# Mutational analysis of a minibinder against FliW

A tyrosine in a surface loop of the flagellar assembly factor FliW from Nitrospinaceae marked the site studied here, presenting both an aromatic ring and backbone hydrogen-bonding groups to a helical, 89-residue minibinder.

Target sequence: MKYETARFGSIEIQDKDILLFPGALYGFDQEKEFVILPLDPKVESPMEWLQSLRSRELAFIVTDPFLFVPEYKMVLSDNEMNQLKIESMESVAVRVIVTIPKVHSEMTANLVAPLVINQKNRLSKQVVLTSTEYDTKHSLISSKNKKVSG

Starting binder sequence: NRREVRRRVRRVVRRLIRALEELIEYAPEEEIEERYTRIVDEYLEELEEVLEDDRRMYLQIKMIVNQANFNPRDAKQGLLDFLERLDRQ

This is the structural model for those sequences.
Amino acid sequence: MKYETARFGSIEIQDKDILLFPGALYGFDQEKEFVILPLDPKVESPMEWLQSLRSRELAFIVTDPFLFVPEYKMVLSDNEMNQLKIESMESVAVRVIVTIPKVHSEMTANLVAPLVINQKNRLSKQVVLTSTEYDTKHSLISSKNKKVSG
Amino acid sequence: NRREVRRRVRRVVRRLIRALEELIEYAPEEEIEERYTRIVDEYLEELEEVLEDDRRMYLQIKMIVNQANFNPRDAKQGLLDFLERLDRQ
């Protein structure tokens, strides 16, 4: 099916690739269908676009938090597991929204509210991890993280 | 109590919305990101105190303004939607 996007023009998306967010995203209550697209189709990158299929202008930068925080801890409640119909954690993909300020070079990730995706059925949810001390603005500058971790 | 906290939250969020409206109407485009950040940080600090016992609600508001990605129109809409949900809950 074809969808209009501001960044990529008209794109062909198969139904099996559509991520379903019945609860939407915080601040975007009407945005319930997304697709993940490469940041740049010619460059391998851990960063991806989470493109809205409702709003052509709306996309978020997302990444796999385990690539930057190997000790990242995410525990889903039984209710969340049931809502997403998760039968095995092997089918779960995790993404976090990344913010890149125009006037600052510091890229940050929202580690407190990951996007949890059941890859078998594409049911997805932005889950708030209230029992953790993670930040909504965790720094992802890898050269900075590499130097600090020493 | 919860009723008093909800009333304080509504008041602070409405003030934040008005600050964002002023930003939309008067701020030069090149100043929006910096002014947005300053406004949001100030109001989030106040909300953190009001919501010291409700981390989930504080984080919901924080995520709305962070996920708006320095866009005050998107932040305003998300906060208005939050107020509607608060009134129904």

Binder helix 3 lay against this tyrosine, FliW Tyr26, while helix 2 reached the target loop around Lys102 and helix 4 faced target Phe28 and Asp29. Each mutation was made in the best binder so far, the incumbent, and judged against it. Nothing was measured: structures and effects on binding alike were computational predictions, plausible but untested.

## 1. Aspartate 81 to asparagine

Changing aspartate 81 to asparagine in helix 4 left predicted binding essentially unchanged. Binder Asp81 lay against target Asp29, placing like charges close together. The neutral amide kept the contact without that repulsion, which suggested that the repulsion cost little. The starting design remained the incumbent.

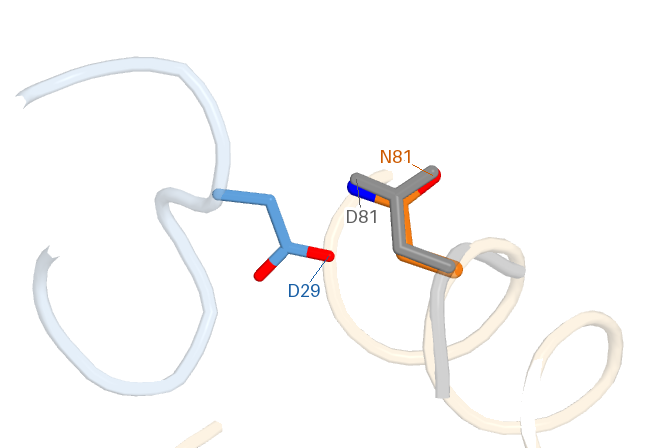
Aspartate 81 to asparagine beside target Asp29, with the old side chain in gray, the new one in orange and the target in blue. Here and below, any dashes link polar atoms that lie close in one sampled model; the discussion ignores those that don't recur across predictions.

## 2. Isoleucine 64 to valine

The isoleucine 64 to valine mutant scored level with the incumbent in silico and was not kept. Both side chains rested against target Tyr26 and Gly27 from helix 3, so the extra carbon of isoleucine appeared dispensable.

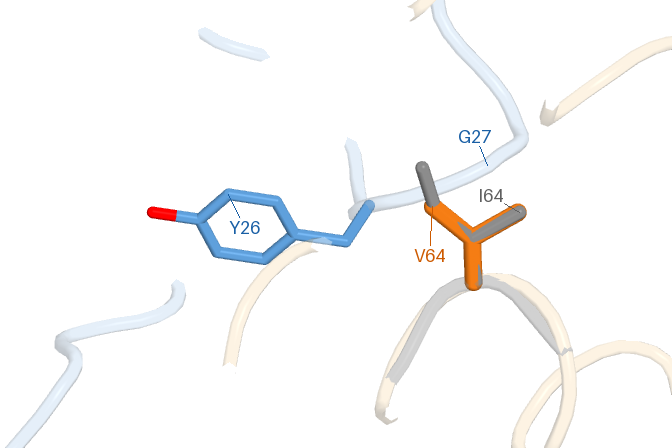
Isoleucine 64 to valine, with target Tyr26 and Gly27.

## 3. Glutamate 33 to isoleucine

Mutating glutamate 33 to isoleucine in helix 2 was computed to be unfavorable. The glutamate touched target Pro101 and Lys102 and hydrogen-bonded to the backbone of Lys102 and Val103. Isoleucine still contacted Lys102 and Val103, but a hydrocarbon side chain cannot accept hydrogen bonds, a likely reason for the decline. Glutamate was retained.

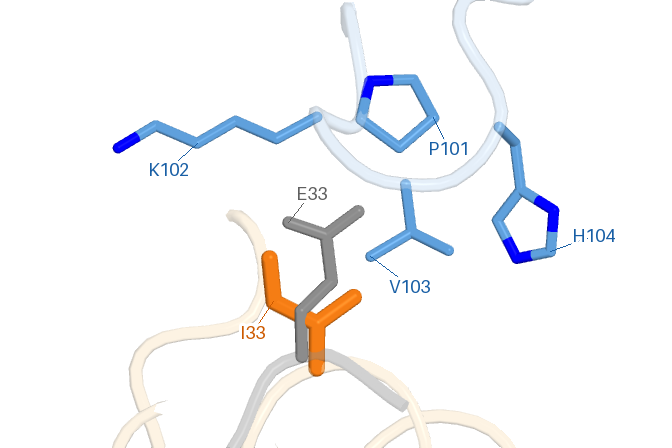
Glutamate 33 to isoleucine, with target Pro101, Lys102, Val103 and His104.

## 4. Glutamine 67 to isoleucine

With glutamine 67 changed to isoleucine, the binder underperformed severely in silico. From helix 3, the glutamine hydrogen-bonded to target Gln126 and the Tyr26 backbone while leaning on Ile97. The mutant could not be placed reliably on FliW and was discarded. Its shorter, branched, nonpolar side chain presumably could not replace that polar bridge.

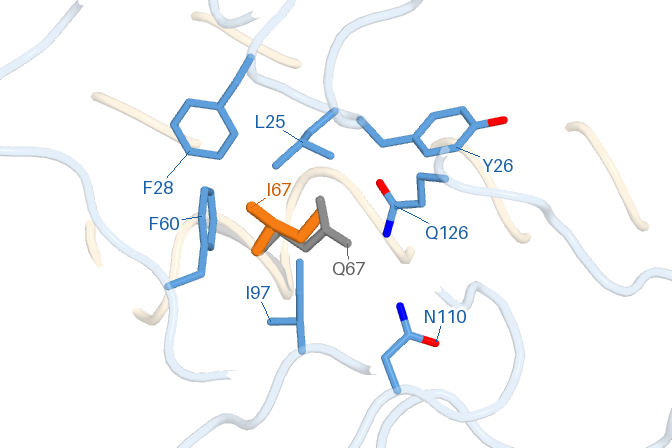
Glutamine 67 to isoleucine, overlaid on the earlier design's pose, with target residues including Tyr26, Ile97 and Gln126.

## 5. Aspartate 81 to leucine

The mutation of aspartate 81 to leucine was computed to be neutral and was not adopted. Leucine stayed in contact with target Asp29 without the like charge, and elsewhere binder Glu30 gained a backbone hydrogen bond with target Lys102. Neither difference yielded a net benefit, again suggesting that the charge at this position mattered little.

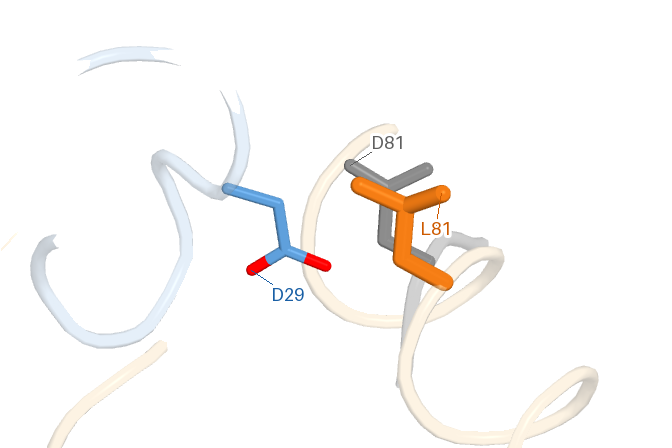
Aspartate 81 to leucine, with target Asp29.

## 6. Glycine 78 to histidine

Predicted binding was sharply reduced by changing glycine 78 to histidine in helix 4. The glycine only grazed target Gly27, and the mutant gave no dependable bound arrangement. There may have been no room for an imidazole ring so near the target loop, although no contacts were available to confirm this. Glycine stayed.

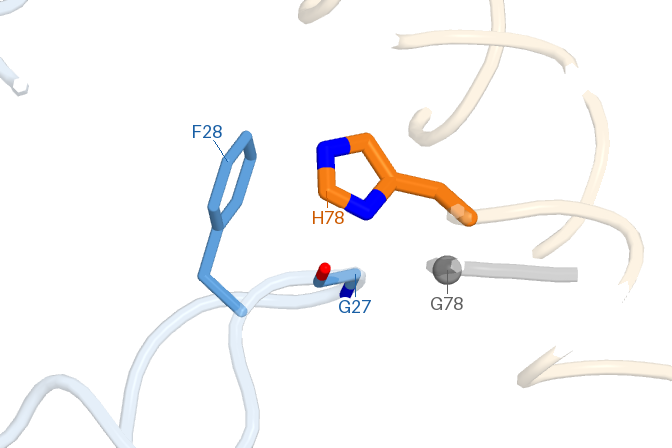
Glycine 78 to histidine, with target Gly27 and Phe28.

## 7. Phenylalanine 70 to tyrosine

Converting phenylalanine 70 to tyrosine made no appreciable difference to the modelled interaction, and the incumbent stood. In the loop after helix 3, the phenylalanine ring lay against target Thr99 and Pro101. Tyrosine kept only the Pro101 contact, and its added hydroxyl found no hydrogen-bonding partner on the target.

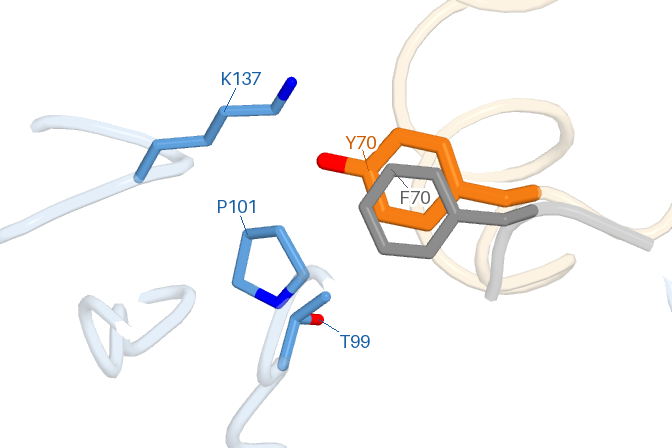
Phenylalanine 70 to tyrosine, with target Thr99, Pro101 and Lys137.

## 8. Alanine 68 to valine

The alanine 68 to valine mutant scored far below the incumbent in silico and was dropped. At the end of helix 3, alanine made only glancing contact with target Phe28. The valine complex could not be modelled with confidence, so the cause was uncertain, but a larger side chain may have crowded this spot.

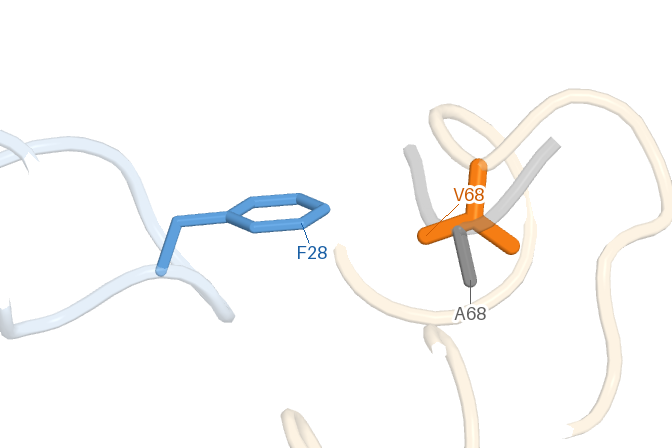
Alanine 68 to valine, with target Phe28.

## 9. Asparagine 69 to tyrosine

The modelled interaction became much weaker on mutating asparagine 69 to tyrosine. This binder loop residue had scarcely reached target Thr99, whereas tyrosine lay against Thr99 and Ile100 and hydrogen-bonded to the Ile100 backbone. These added contacts did not explain the loss, and the mutation was rejected.

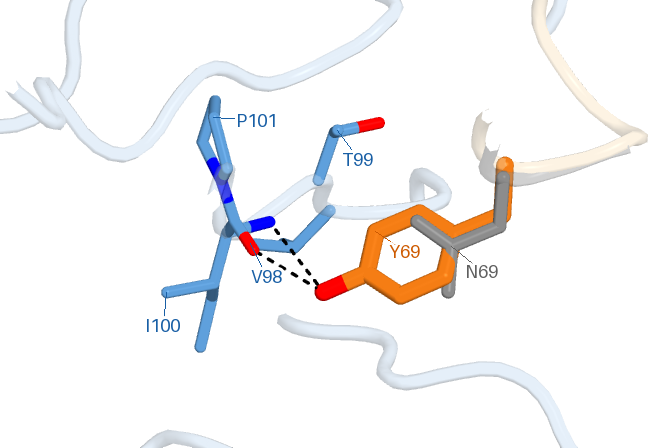
Asparagine 69 to tyrosine, with target Val98, Thr99, Ile100 and Pro101.

## 10. Asparagine 69 to glutamine

The asparagine 69 to glutamine mutant outperformed the incumbent in silico and replaced it. Where asparagine had only brushed target Thr99, glutamine formed a hydrogen bond to it. An extra methylene probably brought the amide within reach, without the rigid bulk of the tyrosine ring.

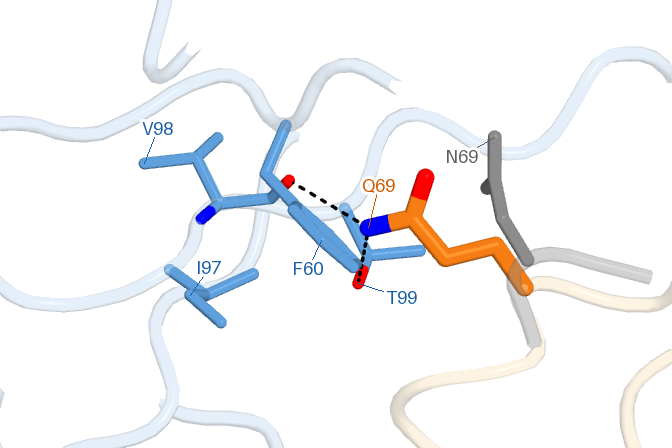
Asparagine 69 to glutamine, with target Phe60, Ile97, Val98 and Thr99.

## 11. Aspartate 74 to valine

In the new Gln69 incumbent, changing aspartate 74 to valine left predicted binding about the same. Either side chain rested on target Phe28 from helix 4. A more hydrophobic neighbor for that ring brought no evident advantage, and aspartate was kept.

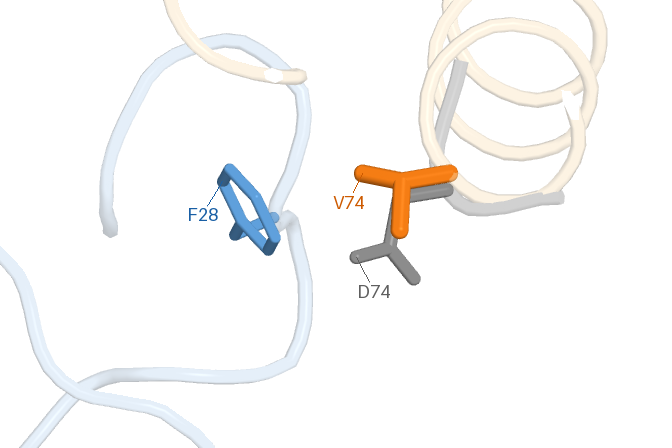
Aspartate 74 to valine, with target Phe28.

## 12. Glutamate 33 to arginine

Changing glutamate 33 to arginine was computed to be strongly unfavorable and was not carried forward. Arginine still touched target Pro101 and Lys102, but traded the hydrogen bonds to the Lys102 and Val103 backbone for bonding to that of Ile100. Binder Gln69 also lost its bond to target Thr99 and met target Phe60 instead, while binder Phe70 left target Pro101. Together with the isoleucine result, this suggested that the target loop favored a hydrogen-bond acceptor here.

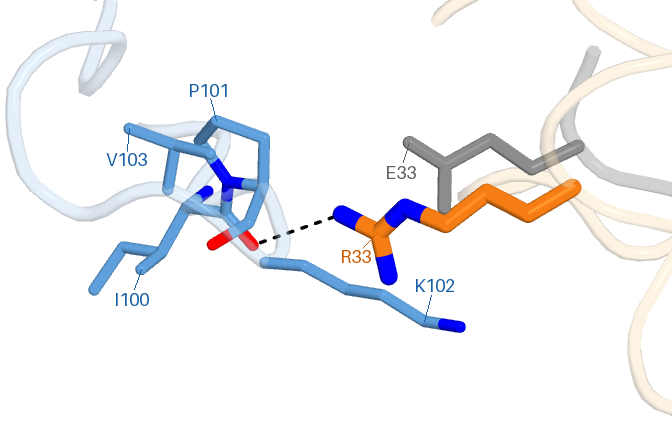
Glutamate 33 to arginine, with target Ile100, Pro101, Lys102 and Val103.

## 13. Asparagine 66 to aspartate

Predicted binding was improved by mutating asparagine 66 to aspartate in helix 3. The aspartate preserved the hydrogen bond to target Thr136 and added a salt bridge to Lys137. Supplying a complementary charge with almost no change in shape was the likely source of the gain. The incumbent now carried Asp66 and Gln69.

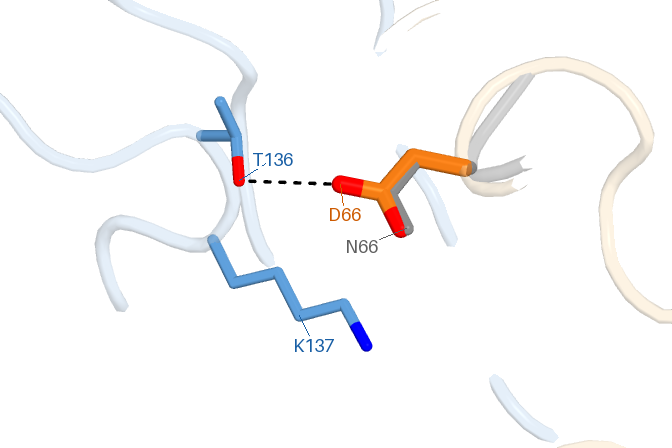
Asparagine 66 to aspartate, with target Thr136 and Lys137.

## 14. Alanine 68 to leucine

The alanine 68 to leucine mutant underperformed by a wide margin in silico and was set aside. Leucine made fuller contact with target Phe28 than alanine had, binder Asp66 settled against target Thr136 and Lys137, and binder Gln67 gained a hydrogen bond to target Asn110. However, binder Gln69 lost its bond to target Thr99, and binder Asp74 parted from Phe28. As with valine, added bulk may have disturbed how the binder sat.

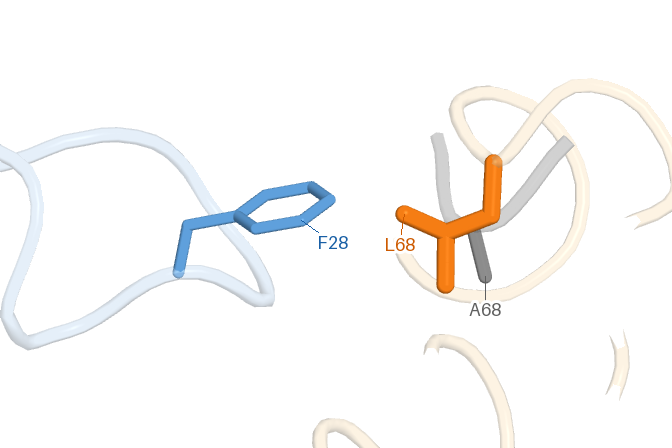
Alanine 68 to leucine, with target Phe28.

## 15. Arginine 85 to lysine

The modelled interaction held steady on changing arginine 85 to lysine in helix 4. Both residues formed a salt bridge with target Asp29, so either positively charged group appeared adequate. The incumbent kept its arginine.

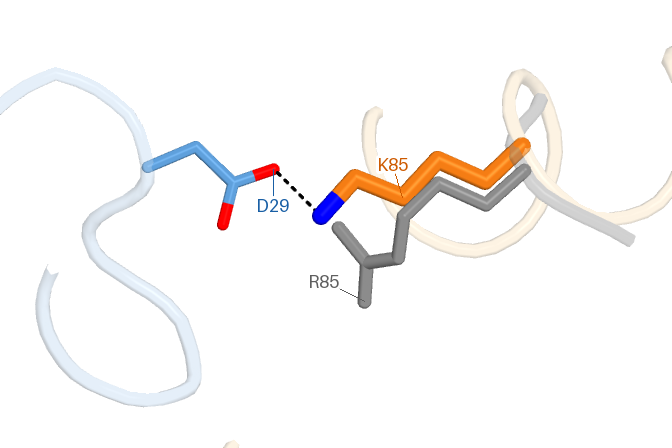
Arginine 85 to lysine, with target Asp29.

## 16. Methionine 63 to arginine

Mutating methionine 63 to arginine greatly reduced predicted binding. From the middle of helix 3, methionine nestled against target Tyr26, Ala113 and Thr136. The mutant had no trustworthy docked position and was discarded. A long, charged side chain was probably hard to accommodate on this largely nonpolar patch.

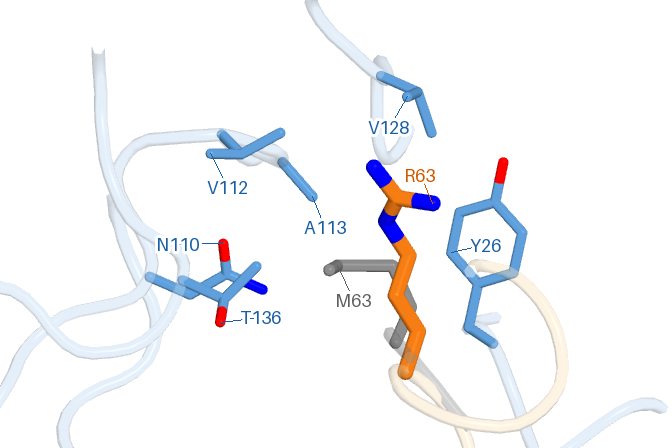
Methionine 63 to arginine, with target residues including Tyr26, Ala113 and Thr136.

## 17. Glutamine 60 to arginine

The glutamine 60 to arginine mutant performed on a par with the incumbent in silico and was not retained. Both side chains lay against target Tyr26. Unlike binder position 63, a helical turn away, this position tolerated arginine, perhaps because its charged tip could remain in solvent.

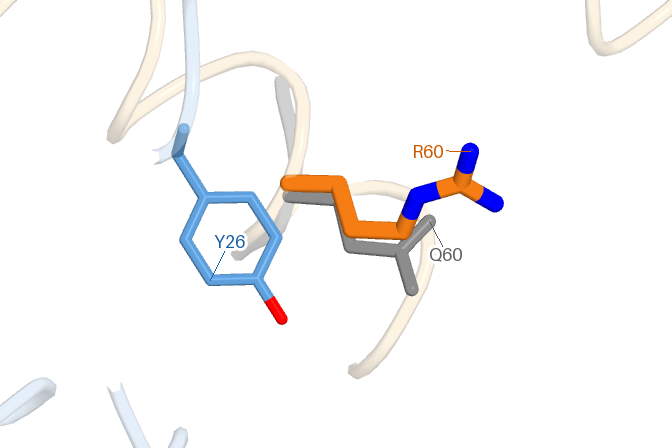
Glutamine 60 to arginine, with target Tyr26.

## 18. Methionine 63 to valine

The modelled interaction grew stronger on changing methionine 63 to valine, and this mutant became the incumbent. Valine kept the contacts with target Tyr26 and Ala113 but gave up Thr136. Meanwhile, binder Asp66 came to rest against Thr136, and binder Gln69 against target Thr99. The compact hydrophobic side chain may have suited the patch while letting these neighbors fit more closely.

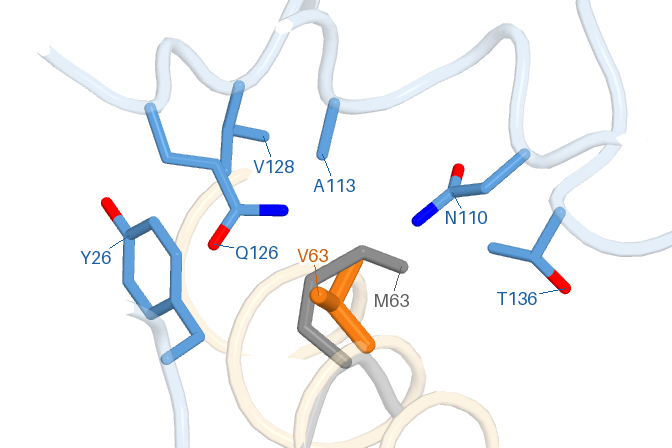
Methionine 63 to valine, with target residues including Tyr26, Ala113 and Thr136.

## Final design

The best design combined asparagine 69 to glutamine, asparagine 66 to aspartate and methionine 63 to valine. It scored far above the starting binder in silico, and its interface was predicted with confidence.

Final binder sequence: NRREVRRRVRRVVRRLIRALEELIEYAPEEEIEERYTRIVDEYLEELEEVLEDDRRMYLQIKVIVDQAQFNPRDAKQGLLDFLERLDRQ

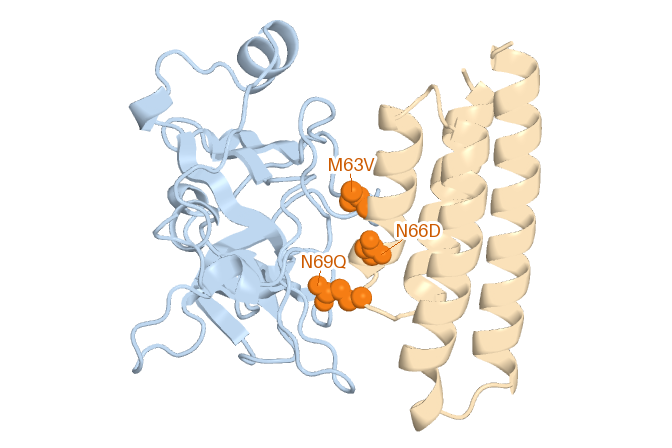
The final complex, with FliW in pale blue, the binder in pale orange and the side chains that differ from the start as orange spheres.

## What the predictions favored against FliW

Binder helix 3 and the following loop carried most of the interface. The predictions favored a compact hydrophobic residue at position 63 against target Tyr26 and Ala113, aspartate at 66 for target Thr136 and Lys137, and glutamine at 67 to bridge target Gln126 and the Tyr26 backbone. They also favored glutamine at 69, which in the final model hydrogen-bonded to target Thr99 and the Val98 backbone, and glutamate at 33 in helix 2 to engage the backbone of target Lys102 and Val103.

Binder positions 60, 64, 70, 74, 81 and 85 tolerated the substitutions tried, without computed benefit. The changes to avoid, according to the predictions, were enlarging binder Ala68 or Gly78, replacing the hydrogen-bond acceptors Glu33 or Gln67 with isoleucine, and placing arginine at 33 or 63 or tyrosine at 69. Overall, the modelled site rewarded well-placed polar groups and a close fit more than added bulk.